The target was a cupin domain-containing protein from Chryseobacterium.

Target sequence: MGKSYLAPLTSNKDVNVPLSNVTFEPGCRNNWHSHTGGQLLIVVGGEGLYQERGKPVRRLKPGDIVEIAPNVEHWHGATADNWFSHLATNGNPQTNQNIWLEAVSDEEFAEANKK

Starting nanobody, numbered sequentially along its chain: QVQLVESGGGLVQAGDSLRLSCAASGRTINSLAVAWFRQAPGKEREFVAAIQPGGDQSYYADSVRGRFTISKDNAKNTVNLRMNSLKSEDTAIYYCAADKNADPSWGYYPEYFDYWGQGTQVTVSS

Predicted complex (target, then binder):
């Protein structure tokens, strides 16, 4: 849901660590999803929300690191009021598979924004 | 097996608009991540814009922020790129690519896309 901006930061295939900067406009969030290789998020700006399926939402601020275990269903995005920017990379990039699930509804997102 | 065909390229002047279209066959485009890449002469292929399965999330390179808009038309099984306020540096061959596994956190690197169109030339003169 919404618009994001992506800047690939690495291109050397021999290093084989794909790294990108992703910036979310306020209210922008991705669908529920999982990565078979896991993922790292490194928060560099703004204010974010992260939630694993069946767990409470976690607010994110610059300097936070999110280690997302393989196959854990989650979503993340900007808060309703602030931009959010993070670096991202996936574990096991040669074999990682991504599974995209349902959208985060407006109701779920409003609940996630509550402090 | 997915086939992708781009259209809508051409010669325009700086400040003009163009609309590129990527028509898919063999599979519903809504089930795929679809991206536009471009390659200027002597440069590597670079990411322009992408739209995720379901059509709810779009991603843009900073260089096209506020000027380009990606969208899906599920009825026509197409993905469109509306390009406004074109600049000479937008001159390139534009490629449509698709993949079921593409993820913005991975970066939209060309080698992660299974399906590619032939490309369409966009030339922006000053």
């Amino acid at each position: 849901m919404g618009k994001s901006y992506l800047a690939p930061l690495t291109s050397n295939k021999d290093v084989n660590v794909p790294l990108s900067n992703v910036t979310f406009e306020p209210g922008c969030r991705n669908n529920w999803h999982s990565h078979t290789g896991g993922q790292l998020l490194i928060v560099v700006g703004g204010e974010g929300l992260y939630q694993e399926r069946g767990k409470p939402v976690r607010r994110l601020k610059p300097g936070d690191i999110v280690e997302i275990a393989p196959n854990v269903e989650h979503w993340h995005g900007a808060t309703a009021d602030n931009w959010f920017s993070h670096l991202a990379t996936n574990g096991n990039p040669q074999t990682n598979q991504n599974i995209w699930l349902e959208a985060v509804s407006d109701e779920e997102f409003a609940e996630a924004n509550k402090k | 097996q997915v086939q992708l065909v781009e259209s809508g390229g051409g010669l325009v002047q700086a400040g003009d608009s163009l609309r590129l279209s990527c028509a898919a066959s063999g599979r519903t485009i809504n089930s795929l991540a679809v991206a536009w890449f471009r390659q200027a002469p002597g440069k590597e292929r670079e990411f322009v814009a992408a739209i995720q399965p379901g059509g709810d999330q779009s991603y843009y390179a900073d260089s096209v922020r506020g000027r380009f808009t990606i969208s899906k038309d599920n009825a026509k099984n197409t993905v469109n790129l509306r390009m406004n306020s074109l600049k000479s540096e937008d001159t390139a061959i534009y490629y449509c690519a698709a993949d079921k596994n593409a993820d913005p956190s991975w970066g939209y690197y060309p080698e992660y896309f299974d399906y590619w169109g032939q490309g369409t030339q966009v030339t922006v003169s000053s």

Every structure and every change in binding described here was computed, not measured.

Under Q52E, D56G and Y109R, predicted affinity for the target went up. In the binder's CDR3, Tyr109 had rested against target Pro8 and Thr10 and hydrogen-bonded to Thr10 and the Leu19 backbone. Arg109 kept the bonding to Thr10, a natural role for a long hydrogen-bond donor, and lay against target Pro18. In CDR2, Glu52 touched target Trp100 as the glutamine had, while Gly56 gave up a backbone bond to target Met1. No single change could be credited, and this candidate became the reference, the design on which further changes were made.

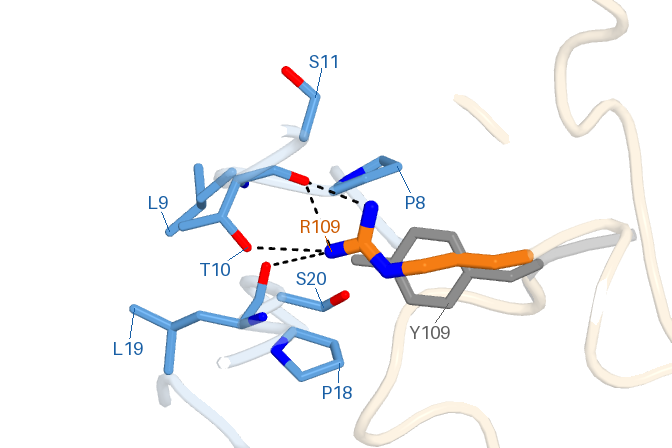
Y109R near target Thr10, Pro18 and Leu19, with the old side chain gray, the new one orange and target residues blue. In every panel, a dashed line is a polar contact in that particular model; the text goes by what most predictions agree on, which may be fewer bonds.

For G56A, A102M and R109N, predicted binding to the target was much lower. Asn109, probably too short to reach, lost the arginine's hold on target Thr10 and Pro18. Met102 in CDR3 only grazed target Asn98 and Trp100, and Ala56 regained the backbone bond to target Met1. The lost contacts offered one explanation, but the added bulk at binder positions 56 and 102 could also have mattered. The reference was kept.

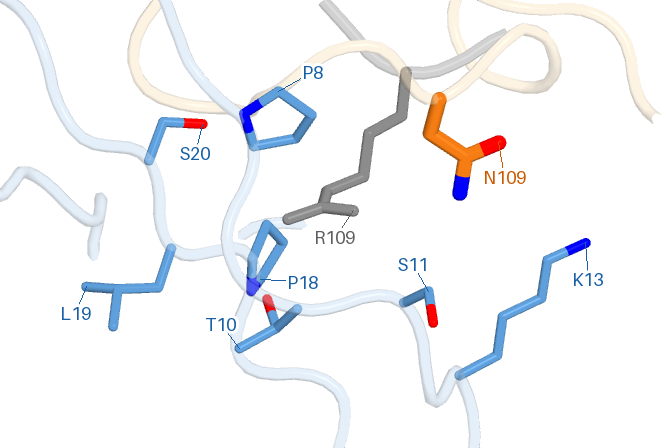
R109N near target Thr10 and Pro18.

When A33V, K100P and Y112H were introduced, the modelled complex was tighter. Ala33 in CDR1 had made no lasting contact, whereas the larger, nonpolar Val33 reached the ring of target Trp100. Pro100 and His112 in CDR3 had little or no contact with the target, although proline may have stiffened the loop. Elsewhere, binder Glu52 settled against target Asn30, and both it and binder Pro53 hydrogen-bonded to target Asn31. All three changes passed into the new reference.

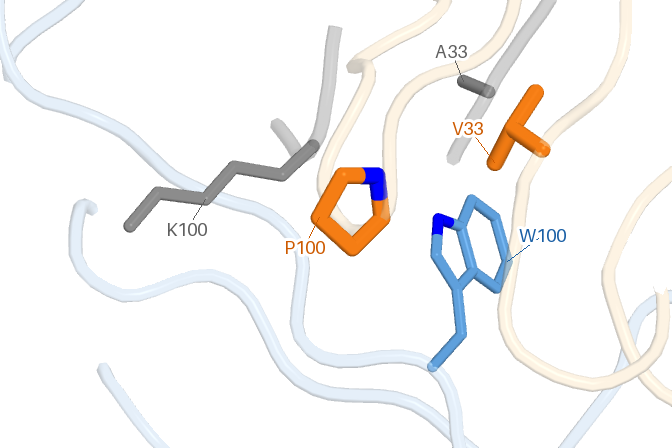
K100P and A33V in the binder, with target Trp100.

The predicted effect of D103Y, P104V and S105T on binding was strongly unfavorable. In CDR3, Asp103 had hydrogen-bonded to target Asn96, Pro104 had leaned on target Leu6, and Ser105 had bonded to target Ser20 and Asn90. Tyr103 and Val104 merely brushed target Asn98, and Thr105 lay against target Pro18 and Pro93 without the serine's bonds. Three larger side chains in a row seemed to have unseated this stretch, and the candidate was set aside.

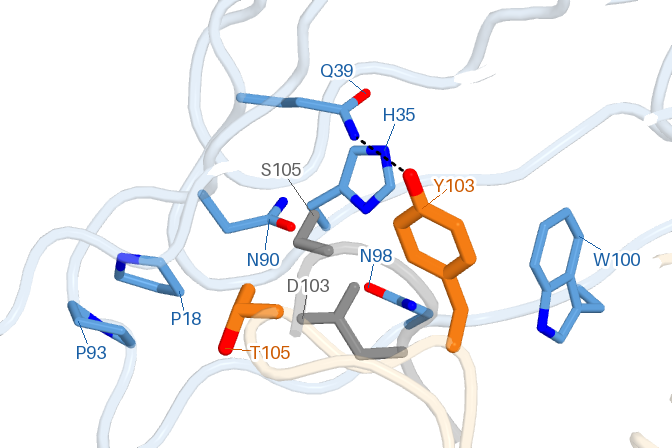
D103Y and S105T near target Pro18, Asn90, Pro93 and Asn98.

Upon D103G alone, the complex was predicted to form more readily. The aspartate's bond to target Asn96 and its contact with Asn98 gave way to a glycine that scarcely met the target, while binder Asn101 gained a backbone hydrogen bond to target Asn98. Glycine may have let the loop settle more comfortably, or spared it the cost of stripping water from a charged group. This candidate became the reference.

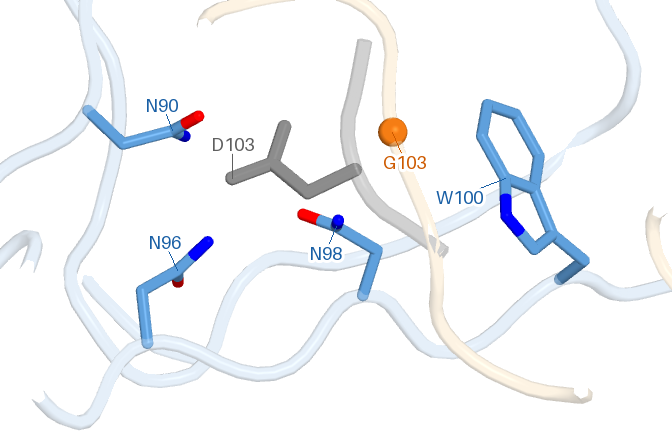
D103G near target Asn96, Asn98 and Trp100.

Per the model, G103D, W106F and E111D together probably caused a severe loss of target recognition. In CDR3, Trp106 had covered target Asn16, Val17, Pro18 and Pro93, but the smaller Phe106 shifted to target Asn90 and Asn96. Asp111, one carbon shorter than glutamate, lost the salt bridge to target Lys13. The restored Asp103 hydrogen-bonded to target His35, Asn96 and Asn98, evidently without making up the difference. The reference stood.

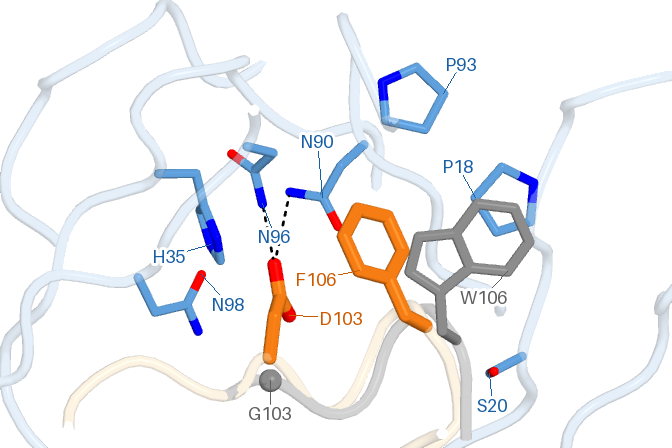
W106F and G103D near target Pro18, His35, Asn90, Asn96 and Asn98.

Under W106F, E111D and H112Y, predicted affinity fell sharply. Phe106 reached target Pro18, Asn90 and Pro93 but left Asn16 and Val17. Asp111 again missed target Lys13, and Tyr112 only skimmed target Pro18. With Gly103 retained, the result cast suspicion on the two changes shared with the previous candidate, though it did not separate them. None was carried forward.

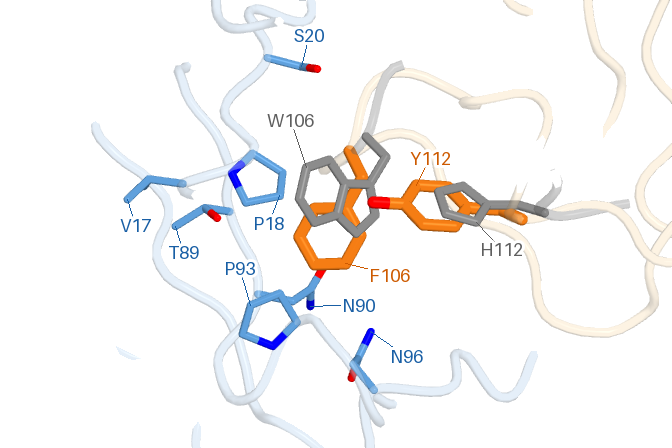
W106F and H112Y with target Val17, Pro18, Asn90 and Pro93.

For G56N alone, computed binding was far lower. In the reference, binder Gly55 and Gly56 both formed backbone hydrogen bonds with target Met1. Asn56 still touched that residue, but the bonding was gone, and binder Gln57 drew away from target Ser4 and Phe24. Glycine allows close approach and unusual backbone angles, so a side chain here plausibly distorted the CDR2 turn. Gly56 stayed.

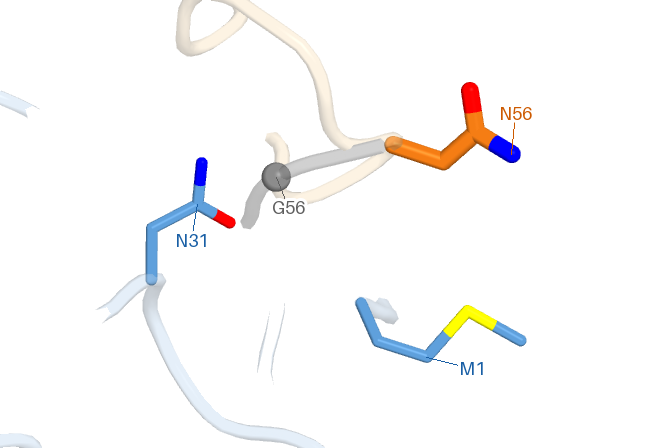
G56N near target Met1 and Asn31.

When G56F, S105G and G107R were introduced, the predicted complex was much weaker. The binder could not be placed on the target with confidence, so no new contacts could be read. In the reference, Gly56 had bonded to target Met1, Gly107 to target Ser20, and Ser105 to target Leu19, Ser20 and Asn90. Crowding at the two glycine sites and loss of the serine hydroxyl were all possible causes. The reference was retained.

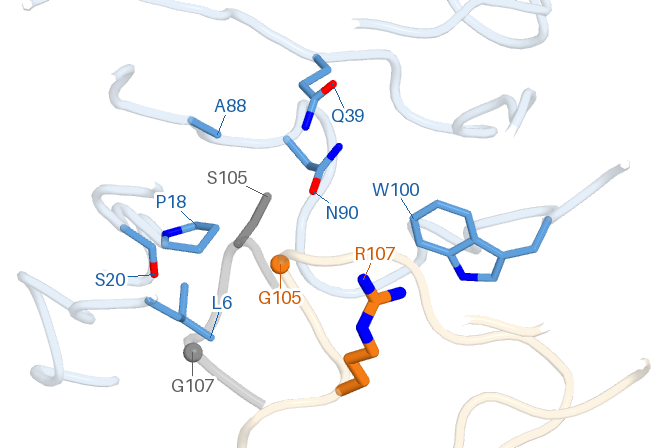
S105G and G107R, laid onto the earlier design's pose, near target Pro18, Ser20 and Asn90.

The predicted effect of G103A alone was markedly unfavorable. The added methyl group touched target Gln97 and Asn98, which the glycine had hardly engaged. Farther away, however, binder Glu52 lost target Asn30 and Asn31, and framework Phe47 lost target Leu6. Even a small side chain apparently shifted how the binder sat, trading established contacts for new ones. Gly103 was kept.

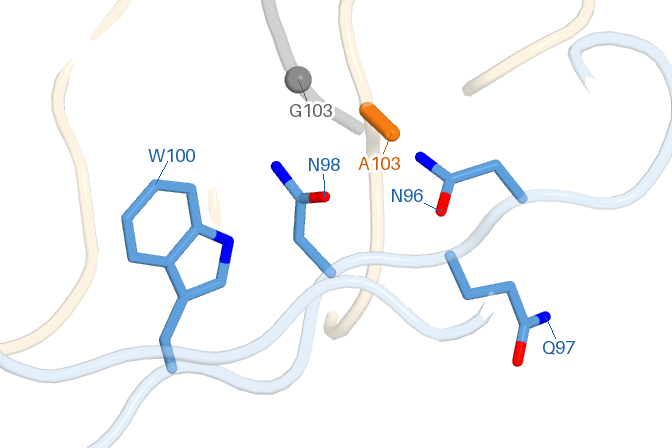
G103A near target Gln97 and Asn98.

Upon G103D, W106G and R109L, the complex was predicted to form about as readily as before. Gly106 retained only faint contact around target Pro18, and Leu109 lost the arginine's bond to the target Thr10 backbone. Meanwhile, Asp103 bonded to target His35 and Asn96, and binder Ser105 paired its backbone with that of target Ser20. Removing the tryptophan may have freed the loop to accommodate aspartate, though the contacts did not fully explain this tolerance. The reference was unchanged.

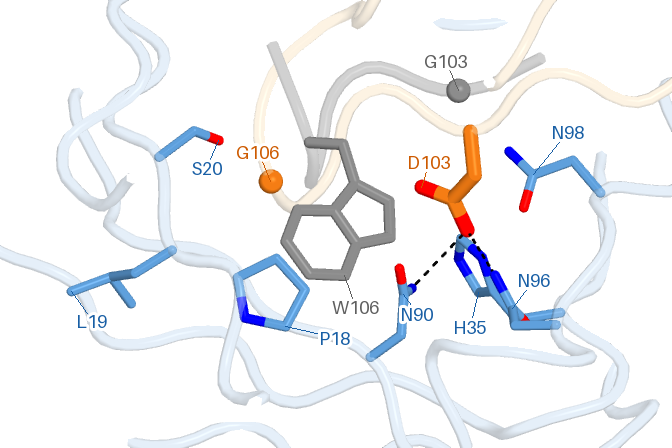
W106G and G103D near target Pro18, Ser20, His35 and Asn96.

Per the model, S58H, Y59R and Y108W probably impaired recognition of the target greatly. In CDR2, His58 kept the backbone pairing with target Gly2 and Ser4 but lost the serine's additional bonds to them. Arg59 preserved the tyrosine's contacts with target Leu6 and Val22 and added a bond to Ser4, while Trp108 in CDR3 still rested on target Leu6. Binder Gln57, however, lost its packing against target Ser4, Phe24 and Cys28. Extra bulk and a charge beside nonpolar residues may have disturbed the fit, and the candidate was dropped.

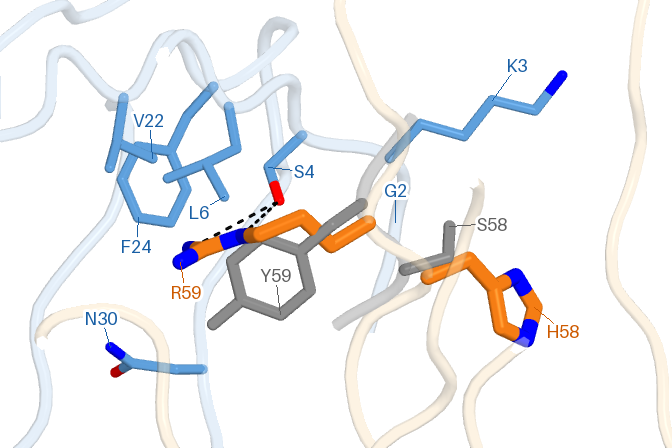
Y59R and S58H near target Gly2, Ser4, Leu6 and Val22.

Under G103L, S105T and W106R, expected affinity went down steeply. Leu103 pressed against target Asn90 and Asn98. Thr105 kept the bonds to target Ser20 and Asn90 but not to Leu19, and Arg106 touched target Pro18 and bonded to the Pro93 backbone while leaving Asn16 and Val17. As with G103A, binder Glu52 lost target Asn30 and Asn31, hinting at a similar displacement. The reference remained in place.

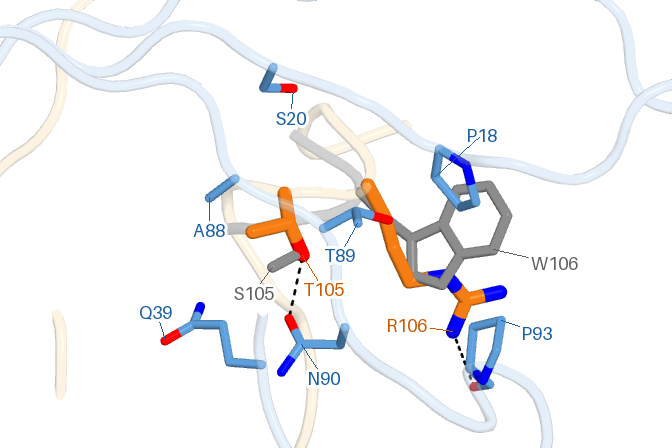
S105T and W106R near target Pro18, Ser20, Asn90 and Pro93.

For E52Y, G55T and G56S, predicted binding was substantially lower. Tyr52 still touched target Trp100 but lost the glutamate's contact with target Asn30 and its bond to the Asn31 backbone. Thr55 met target Ala103 instead, and neither it nor Ser56 bonded to target Met1. Binder Val33 also left target Trp100. The CDR2 turn seemed to accommodate these larger residues poorly, and they were not adopted.

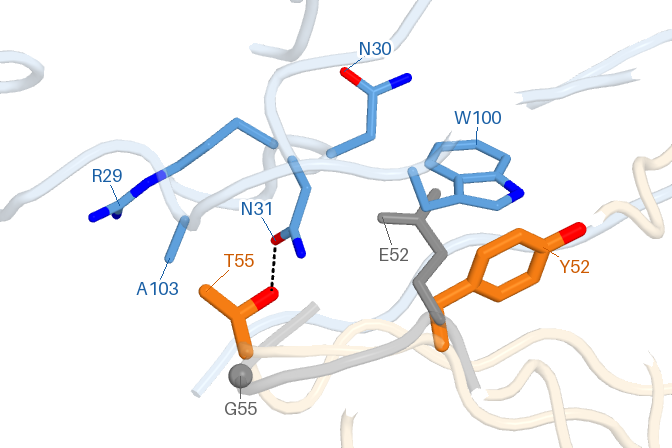
E52Y and G55T near target Asn30, Asn31, Trp100 and Ala103.

When E52I, A102Q and W106F were introduced, the modelled complex was far weaker. Ile52 stayed against target Trp100 but had no polar group to offer the target Asn31 backbone. Gln102 lost the alanine's backbone bond to target Trp100, and Phe106 kept only a glancing contact with target Pro93. Binder Gly55 and Gly56 also let go of target Met1. With losses in both loops, no single change could be blamed, and the reference stood.

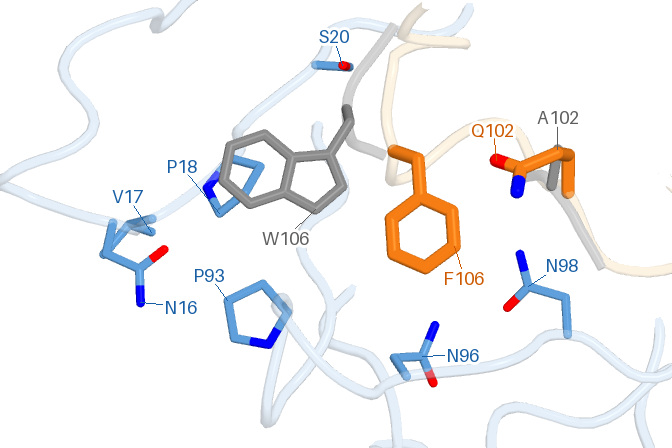
W106F and A102Q near target Pro18, Pro93 and Asn98.

The best design overall was the reference established by D103G, which also carried A33V, Q52E, D56G, K100P, Y109R and Y112H. It was predicted to bind far better than the starting nanobody, and its interface was modelled with confidence.

Final sequence: QVQLVESGGGLVQAGDSLRLSCAASGRTINSLVVAWFRQAPGKEREFVAAIEPGGGQSYYADSVRGRFTISKDNAKNTVNLRMNSLKSEDTAIYYCAADPNAGPSWGYRPEHFDYWGQGTQVTVSS

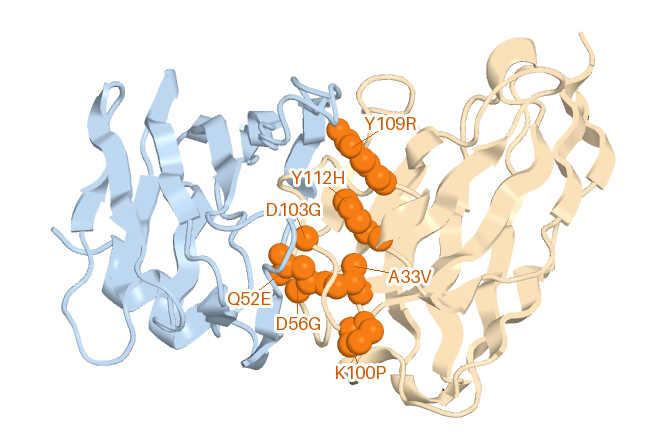
The whole final complex, with the target pale blue, the binder pale orange and the side chains that differ from the start as orange spheres.

The predictions favored a binder that brought its backbone close to this target. Binder Gly55, Gly56, Ser58 and Tyr60 paired with the target's N-terminal segment from Met1 to Leu6, with Gln57 reaching target Phe24 and Asn30. Binder Phe47, Tyr59, Pro104 and Tyr108 supplied nonpolar surface around target Leu6. Beside target Trp100, the favored arrangement had a compact hydrophobic residue at binder position 33 and, at 52, a glutamate able to bond to the target Asn31 backbone.

In CDR3, the predictions favored small residues at 102, 103, 105 and 107, with the Ser105 hydroxyl available to target Asn90. The long side chains of Arg109 and Glu111 reached target Thr10 and Lys13, and Trp106 covered target Pro18 and Pro93, although Trp106 and Arg109 were dispensable in one combination.

The clearest changes to avoid were those that gave binder Gly56 or Gly103 a side chain, since G56N and G103A each sharply lowered predicted binding on their own. Phenylalanine at 106, aspartate at 111, threonine at 105 and hydrophobic replacements at 52 were also disfavored, though only in combination with other changes. Overall, the predictions favored room for the loops to settle over added side-chain contact.